# Fitting an antibody Fv to IscR

The starting design was an antibody Fv, a pair of heavy-chain and light-chain variable domains, that found no well-defined position on its target. That target was IscR, the iron-sulfur cluster assembly transcription regulator from Bacillota. All structures and binding outcomes here were predicted by computation, and none was measured.

Target sequence: MKLSTKGRYGLMAMHRLSINYGKGPISISEIAKEENLSEAYLEQLFTLLKKSDLVKSSRGAKGGYQLKKAPNEIKIGEILNSLEGNISISCKNLNSSDCRGYNACEGSSCATKNILDTLQEKLDGVLDSLTLADME

Starting design: VH: QVQLQESGPGLVKPSQTLSLTCTVSGYSITSSGKWNWIRQHPGKGLEWIGYIRSDESTNYNPSLKSRVTISRDTSKNQFSLKLSSVTAADTAVYYCARRDGSSDYWGQGTLVTVSS VL: DVVMTQSPLSLPVTLGQPASISCRSSQSLLDDDGDALLEWFQQRPGQSPRLLIYGASYRASGVPDRFSGSGSGTDFTLKISRVEAEDVGVYYCYQDLEVPYTFGQGTKLEIK

Here is the predicted structure of the unmutated complex.
Amino acid sequence: MKLSTKGRYGLMAMHRLSINYGKGPISISEIAKEENLSEAYLEQLFTLLKKSDLVKSSRGAKGGYQLKKAPNEIKIGEILNSLEGNISISCKNLNSSDCRGYNACEGSSCATKNILDTLQEKLDGVLDSLTLADME
Amino acid sequence: QVQLQESGPGLVKPSQTLSLTCTVSGYSITSSGKWNWIRQHPGKGLEWIGYIRSDESTNYNPSLKSRVTISRDTSKNQFSLKLSSVTAADTAVYYCARRDGSSDYWGQGTLVTVSS
Amino acid sequence: DVVMTQSPLSLPVTLGQPASISCRSSQSLLDDDGDALLEWFQQRPGQSPRLLIYGASYRASGVPDRFSGSGSGTDFTLKISRVEAEDVGVYYCYQDLEVPYTFGQGTKLEIK
Repeated sequence: MKLSTKGRYGLMAMHRLSINYGKGPISISEIAKEENLSEAYLEQLFTLLKKSDLVKSSRGAKGGYQLKKAPNEIKIGEILNSLEGNISISCKNLNSSDCRGYNACEGSSCATKNILDTLQEKLDGVLDSLTLADME
Repeated sequence: QVQLQESGPGLVKPSQTLSLTCTVSGYSITSSGKWNWIRQHPGKGLEWIGYIRSDESTNYNPSLKSRVTISRDTSKNQFSLKLSSVTAADTAVYYCARRDGSSDYWGQGTLVTVSS
Repeated sequence: DVVMTQSPLSLPVTLGQPASISCRSSQSLLDDDGDALLEWFQQRPGQSPRLLIYGASYRASGVPDRFSGSGSGTDFTLKISRVEAEDVGVYYCYQDLEVPYTFGQGTKLEIK
């Protein structure tokens, strides 16, 4: 699976909030201006991030968003999981047409399954080890 | 990859405690998200039971609150449901589910029948 | 409790034709930020529920664009522009604004 603009722009928006952590909320329009992104698109991303308890919103004249946890407590994998869903290069856990023959362990298909499963495990480990604070 | 799998007895006698465990792989239950129990009664719809968050705070359906406990075991990457004093009305397929933004992961469900 | 009422409860549809499912909540599902906390789930025969729509109108990851959601306040609609054989199952609306979080009764979609 390839990373979409949801993941990329979501990381950019979350990094902006990380920079401002502890300094109060930032409005969607400010983030959109700073990152050259659509306000409507950011609203969709923040709806997801809020449901994931990664950000919180504030009402009022200086409303906006801020991180719900410190940057070093927010894993990159959490952000991407919220915005992209499961990030998978292995068919181990998927029932889709793109995974036809995955569970058939024969010849090159079996060797391919084993290496992709290994790559998936390494990817998951990296996503769990990186935090928002690592975006310096 | 996040995977959830329910386990526990499929048959429970009335007045006993229903106990189920959800084993999570590919993701830490200490990470963000809500770790839910949801049940589906035979021939009927879905009912939210409650959840536990990464900080161990819980939220329960008020209709079940006096009988329900959701807990976790971080060493086993598991969270559990206990429902006390069961009756035939508690017969259902029980699902564990992680709900987190666009991420929507459910176990396969396990049927629990309450019968003498 | 927020009561979620679906209509119809049984929906036979000819393959390739549109389908529409209504959901009405007993109170507004808008949170303080103006987000609608209304979701649609699909449950295919023998499978667990799957998220289709969140925020009343946004498609979840991997959901085909023939599925769309609309509505405001208390009245919501799920539409399938062209029903396919794989769309057979039960559809639920769901609110997570007020505890207890509640589902509609379900709408069983069948190919006639």

Residues are numbered sequentially along each chain, not by an antibody numbering scheme.

## Light-chain Asp96Asn

The first swap removed a negative charge from CDR-L3. With the starting design unsettled, Asp96 had no identifiable partner. Computed binding went down. The mutant was equally unsettled, leaving no contacts to explain the decline.

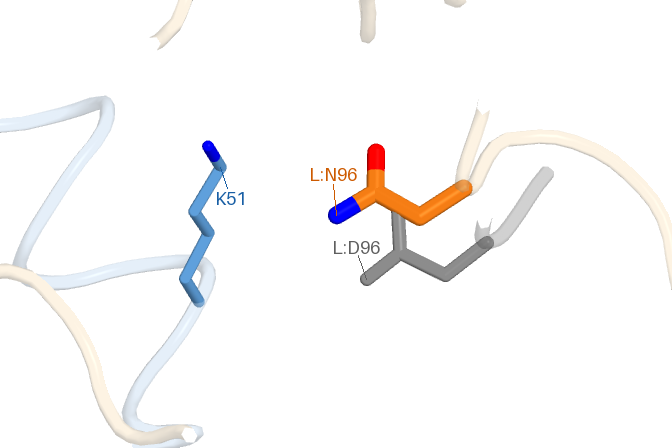
Light-chain Asp96Asn with target Lys51, showing the old side chain in gray, the new one in orange and the target in blue. The close-ups each come from a single predicted structure, whose polar contacts are dashed; only those that persist from model to model count as bonds in the text.

## Heavy-chain Gly101Ser

Gly101, in CDR-H3 of the starting design, also had no known contacts. Giving it a small hydroxyl-bearing side chain was predicted to be harmful. No dependable binding position emerged, so the reason remained unclear.

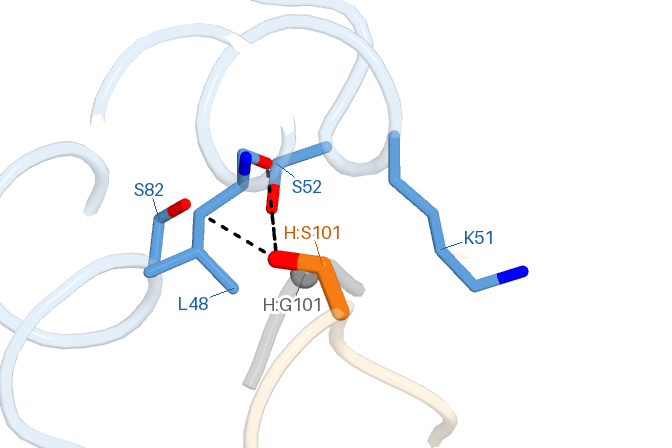
Heavy-chain Gly101Ser with target Leu48, Lys51, Ser52 and Ser82.

## Heavy-chain Gly101Gln

A longer polar side chain then replaced the same glycine. Computed binding fell below that of the starting design, again without a reliable structure to interpret. The loop may have needed glycine's backbone freedom.

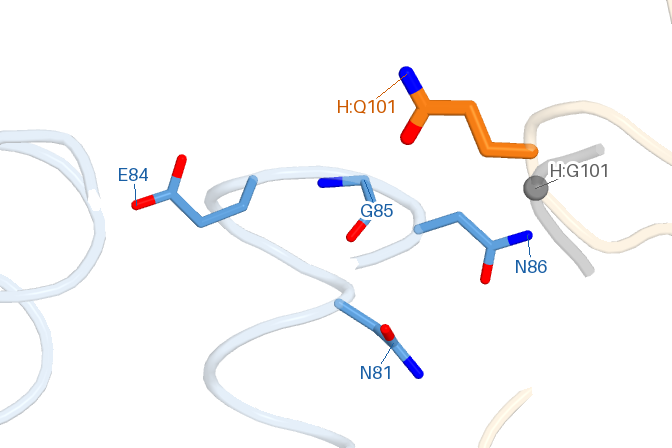
Heavy-chain Gly101Gln with target Asn81, Glu84, Gly85 and Asn86, the old binder laid onto the new pose.

## Heavy-chain Asp100Ala and light-chain Ser61Ala

Two polar residues, in CDR-H3 and CDR-L2 respectively, became alanine. Neither had an established contact. Computed binding went up sharply, and this mutant became the best design so far.

The Fv now had a defined position. Heavy-chain Ala100 lightly brushed target Ser52, Asn81 and Ser82, while light-chain Ala61 grazed target Glu84 and Gly85. Burying a carboxylate without a positive partner is costly, so removing Asp100 may have let CDR-H3 settle. Neither swap was tested alone, however, and the credit belonged to the pair.

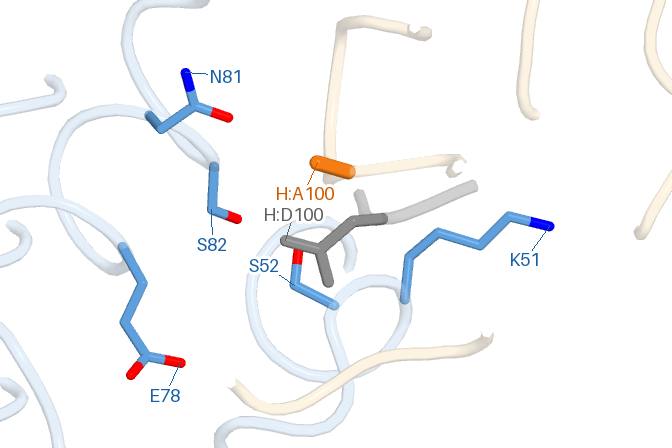
Heavy-chain Asp100Ala with target Lys51, Ser52, Glu78, Asn81 and Ser82.

## Heavy-chain Gly101Pro and light-chain Asp31Ser

In the double-alanine design, the backbone of Gly101 hydrogen-bonded to target Ser52, and Asp31 of CDR-L1 formed a salt bridge with target Lys50. Replacing both was predicted to be very harmful, and the Fv lost its defined position. Proline restricts the backbone and lacks an amide hydrogen, while serine cannot form a salt bridge. Either could have been responsible.

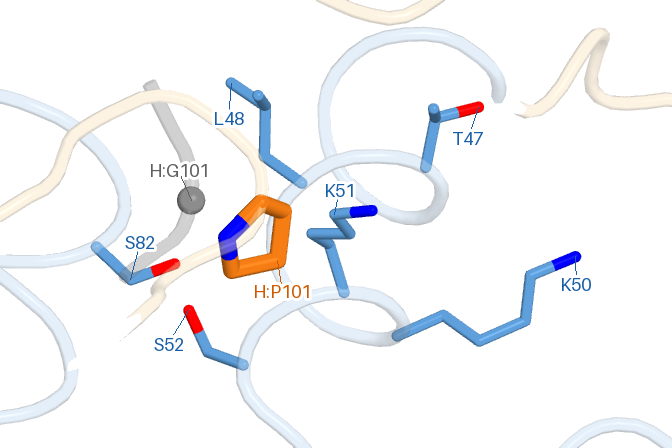
Heavy-chain Gly101Pro with target Lys50, Lys51, Ser52 and Ser82, the mutant laid onto the earlier design's pose.

## Heavy-chain Gly101Asp

This swap put a short acid at the glycine whose backbone bonded to target Ser52. Computed binding dropped steeply, and no credible arrangement remained. Lysines nearby on the target brought no apparent rescue, suggesting that space or loop shape mattered more here than charge.

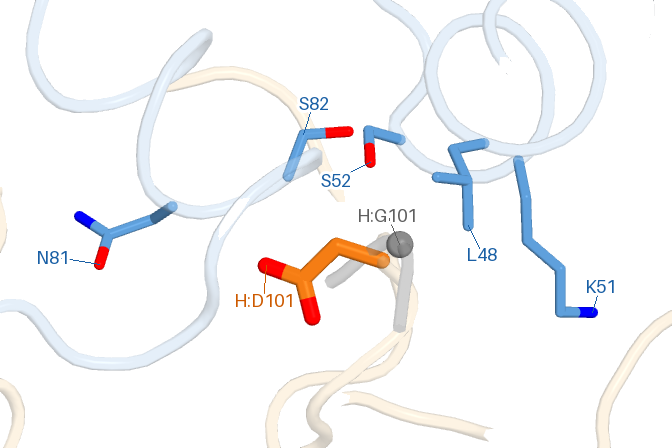
Heavy-chain Gly101Asp with target Leu48, Lys51, Ser52, Asn81 and Ser82.

## Heavy-chain Tyr105Thr and light-chain Tyr54Trp

Tyr105, in CDR-H3, lay against target Asn81 and Asn86 and hydrogen-bonded to the former. Tyr54, in the light-chain framework, rested on target Leu48. The paired swaps were predicted to be harmless but no improvement, and were not kept.

Thr105 only grazed target Asn86, whereas Trp54 spread across target Gln44, Thr47 and Leu48. Elsewhere, heavy-chain Arg98 and Ser102 gained hydrogen bonds, and heavy-chain Tyr27 lost its packing on target Glu78. Gains and losses may have cancelled.

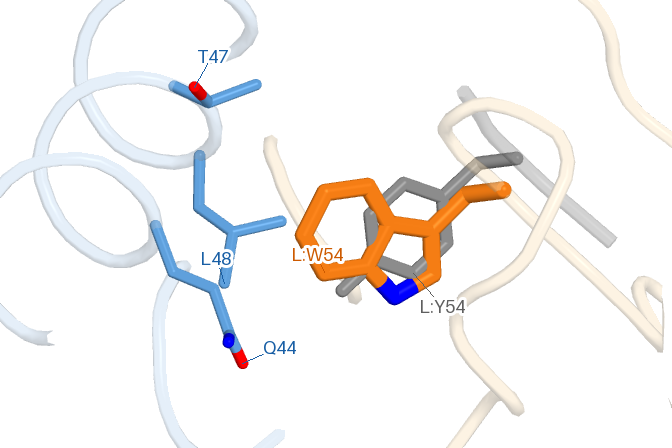
Light-chain Tyr54Trp with target Gln44, Thr47 and Leu48.

## Heavy-chain Tyr105Ser

The tyrosine lying against target Asn81 and Asn86 was next shortened on its own. Computed binding stayed about level, and the tyrosine was retained. Ser105 hydrogen-bonded to target Asn86, while heavy-chain Ser32 shifted from target Asp53 to Ser52 and Glu78. The ring seemed dispensable, perhaps because other polar contacts could compensate.

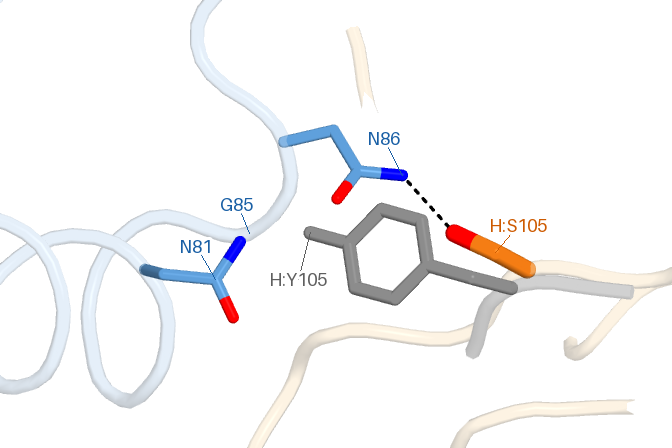
Heavy-chain Tyr105Ser with target Asn81, Gly85 and Asn86.

## Light-chain Asp96Asn in the double-alanine design

This swap was revisited now that Asp96 had a visible partner, forming a salt bridge with target Lys51. It was predicted to be severely harmful, and the Fv no longer settled on the target. Asparagine has nearly the shape of aspartate but no charge, which pointed to the ion pair as an anchor.

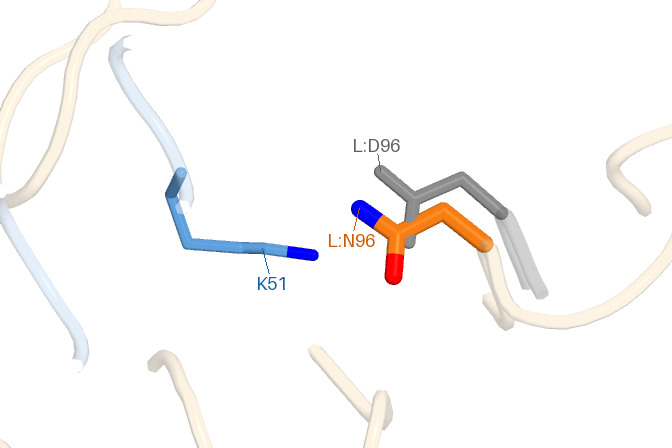
Light-chain Asp96Asn with target Lys51.

## Heavy-chain Gly101Ile

A branched hydrophobic residue took the place of the glycine bonded to target Ser52. Computed binding went far down, leaving no trustworthy complex. Branching beside the backbone narrows a residue's available conformations, and may have excluded the one this loop needed.

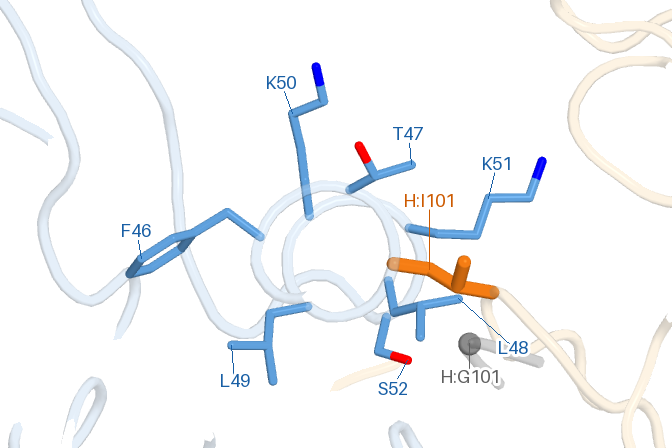
Heavy-chain Gly101Ile with target Thr47, Leu48, Lys51 and Ser52, the mutant laid onto the earlier design's pose.

## Heavy-chain Gly101Met

Methionine brought an unbranched, flexible side chain to the same backbone contact with target Ser52. The predicted harm was large, and the binding position again became uncertain. Even a pliable side chain apparently could not substitute for having none.

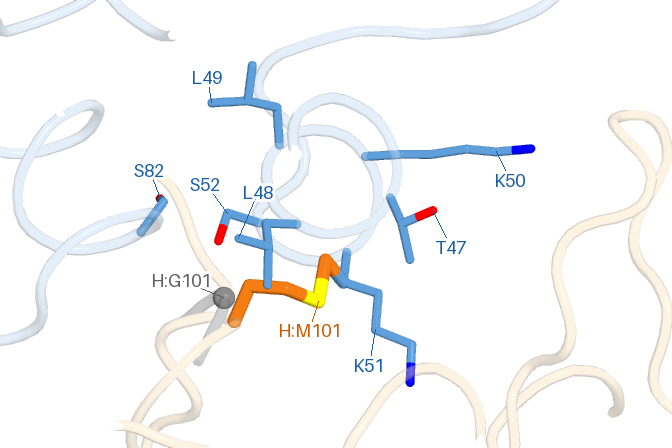
Heavy-chain Gly101Met with target Leu48, Lys51, Ser52 and Ser82.

## Heavy-chain Tyr27Phe

Tyr27, in CDR-H1, packed against target Glu78 and Asn81. Removing its hydroxyl was predicted to be helpful, making this mutant the best design so far.

Phe27 kept both contacts. Heavy-chain Gly33 gained a backbone hydrogen bond with target Ser52, heavy-chain Gln1 met target Leu94, and light-chain Asp32 met target Arg59. The hydroxyl had made no hydrogen bond to the target, so shedding it may have eased the fit while preserving the ring's packing.

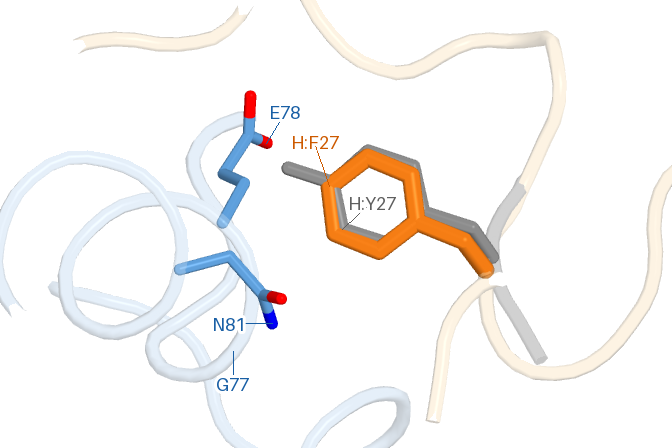
Heavy-chain Tyr27Phe with target Gly77, Glu78 and Asn81.

## Heavy-chain Gly26Val and Arg53Lys

Gly26 of CDR-H1 just reached target Asp124. Arg53 of CDR-H2 formed a salt bridge with target Asp53, close to the like charge of target Lys68. With both swapped, computed binding went down.

Lys53 kept the salt bridge and the unfavorable neighbor, while Val26 made no lasting contact. Heavy-chain Gln1 lost its hold on target Ser88, Ser90 and Leu94. Valine may have displaced the nearby chain terminus, but the two swaps were not separated.

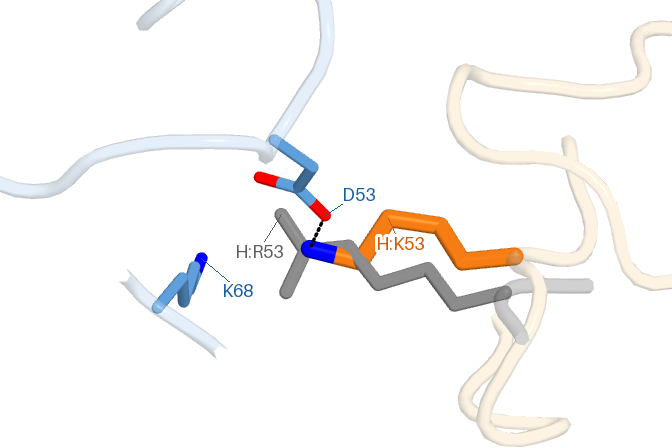
Heavy-chain Arg53Lys with target Asp53 and Lys68.

## Heavy-chain Gly101Leu

In the Phe27 design, Gly101 still bonded through its backbone to target Ser52. Leucine there was predicted to be strongly harmful. The mutant had no reliable placement, consistent with a tight site or a turn that required glycine.

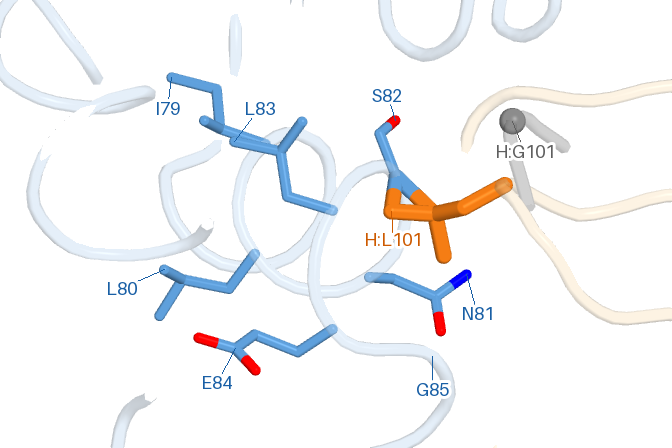
Heavy-chain Gly101Leu with target Asn81, Ser82, Leu83 and Glu84.

## Light-chain Asp31Glu and Asp96Glu

These aspartates paired with target Lys50 and Lys51 respectively, and each swap added one methylene while keeping the charge. Computed binding declined.

Glu31 maintained its salt bridge, but Glu96 had no persistent partner, and target Lys51 paired with heavy-chain Asp104 instead. Side-chain length may therefore have mattered at position 96, although a cost from Glu31 could not be excluded.

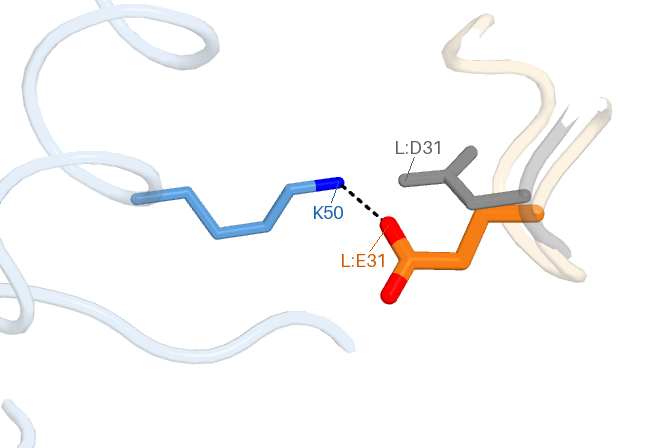
Light-chain Asp31Glu with target Lys50.

## Heavy-chain Gly101His

This mutant placed a polar aromatic ring at the glycine bonded to target Ser52. Computed binding fell heavily, and the complex lost definition. With small, large, polar and hydrophobic replacements all faring worse, the likeliest problem was having any side chain there.

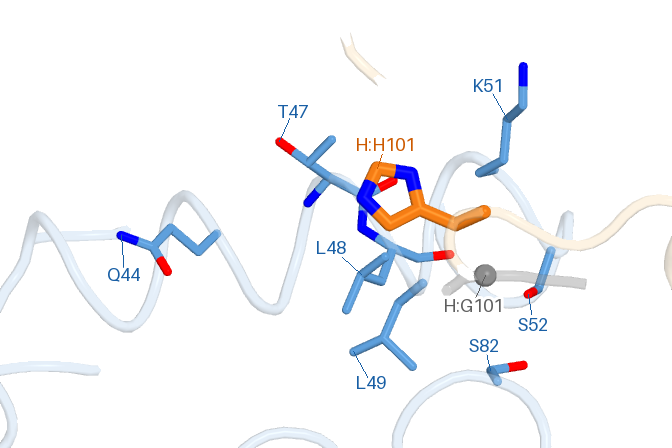
Heavy-chain Gly101His with target Leu48, Lys51, Ser52 and Ser82, the mutant laid onto the earlier design's pose.

## Light-chain Tyr54Thr

The framework tyrosine resting on target Leu48 gave way to a much smaller residue. The swap was predicted to be helpful and was kept.

Thr54 made only glancing contact with target Leu48 and Lys51. Light-chain Tyr58 now packed against target Thr47, and heavy-chain Ser103 hydrogen-bonded to the backbone of target Asn81, though heavy-chain Gln1 and Gln3 each lost a contact. The neighbors may have found a better seat. Simple crowding was an incomplete explanation, since tryptophan had been tolerated here alongside heavy-chain Tyr105Thr.

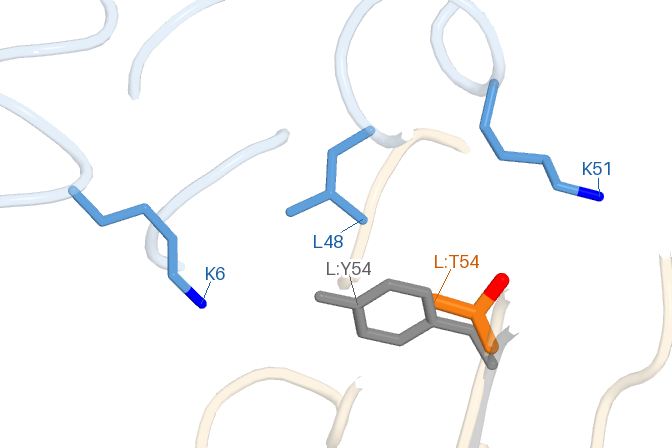
Light-chain Tyr54Thr with target Lys6, Leu48 and Lys51.

## The final design and what IscR asks of a binder

The best design overall carried heavy-chain Tyr27Phe and Asp100Ala with light-chain Tyr54Thr and Ser61Ala. Its computed binding was far above the start, and its interface was confidently modelled.

Final design: VH: QVQLQESGPGLVKPSQTLSLTCTVSGFSITSSGKWNWIRQHPGKGLEWIGYIRSDESTNYNPSLKSRVTISRDTSKNQFSLKLSSVTAADTAVYYCARRAGSSDYWGQGTLVTVSS VL: DVVMTQSPLSLPVTLGQPASISCRSSQSLLDDDGDALLEWFQQRPGQSPRLLITGASYRAAGVPDRFSGSGSGTDFTLKISRVEAEDVGVYYCYQDLEVPYTFGQGTKLEIK

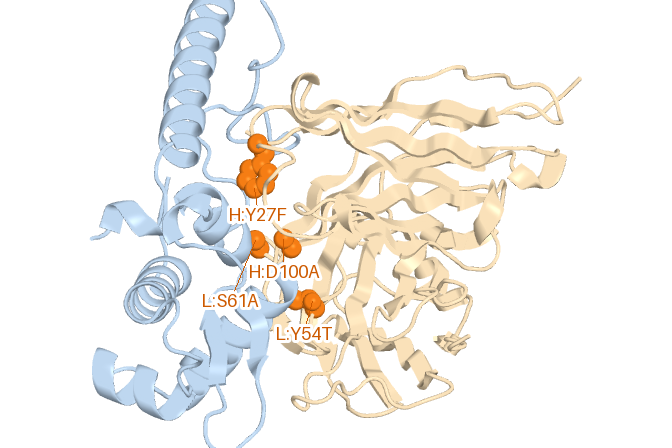
The whole final complex, with the target in pale blue, the binder in pale orange and side chains that differ from the start as orange spheres.

The predictions favored light-chain acids facing the target's two helical lysines: Asp31, Asp33 and Asp35 for Lys50, and Glu39 and Asp96 for Lys51. Heavy-chain Arg53 supplied the opposite charge for target Asp53.

Around target Ser52, Asn81 and Ser82, they favored a compact CDR-H3, with Ala100 packing, Gly101 bonding through its backbone, and Ser102 and Ser103 adding hydrogen bonds. Beside it, heavy-chain Ser32 and Gly33 also bonded to target Ser52, and a plain phenyl ring at heavy-chain 27 suited target Glu78 and Asn81. Threonine was preferred to tyrosine at light-chain 54, while heavy-chain 105 accepted either tyrosine or serine.

The predictions argued most firmly against any side chain at heavy-chain 101 and against neutralizing light-chain Asp96. More tentatively, since the evidence came from paired swaps, they disfavored an acid at heavy-chain 100 and longer acids opposite the two lysines.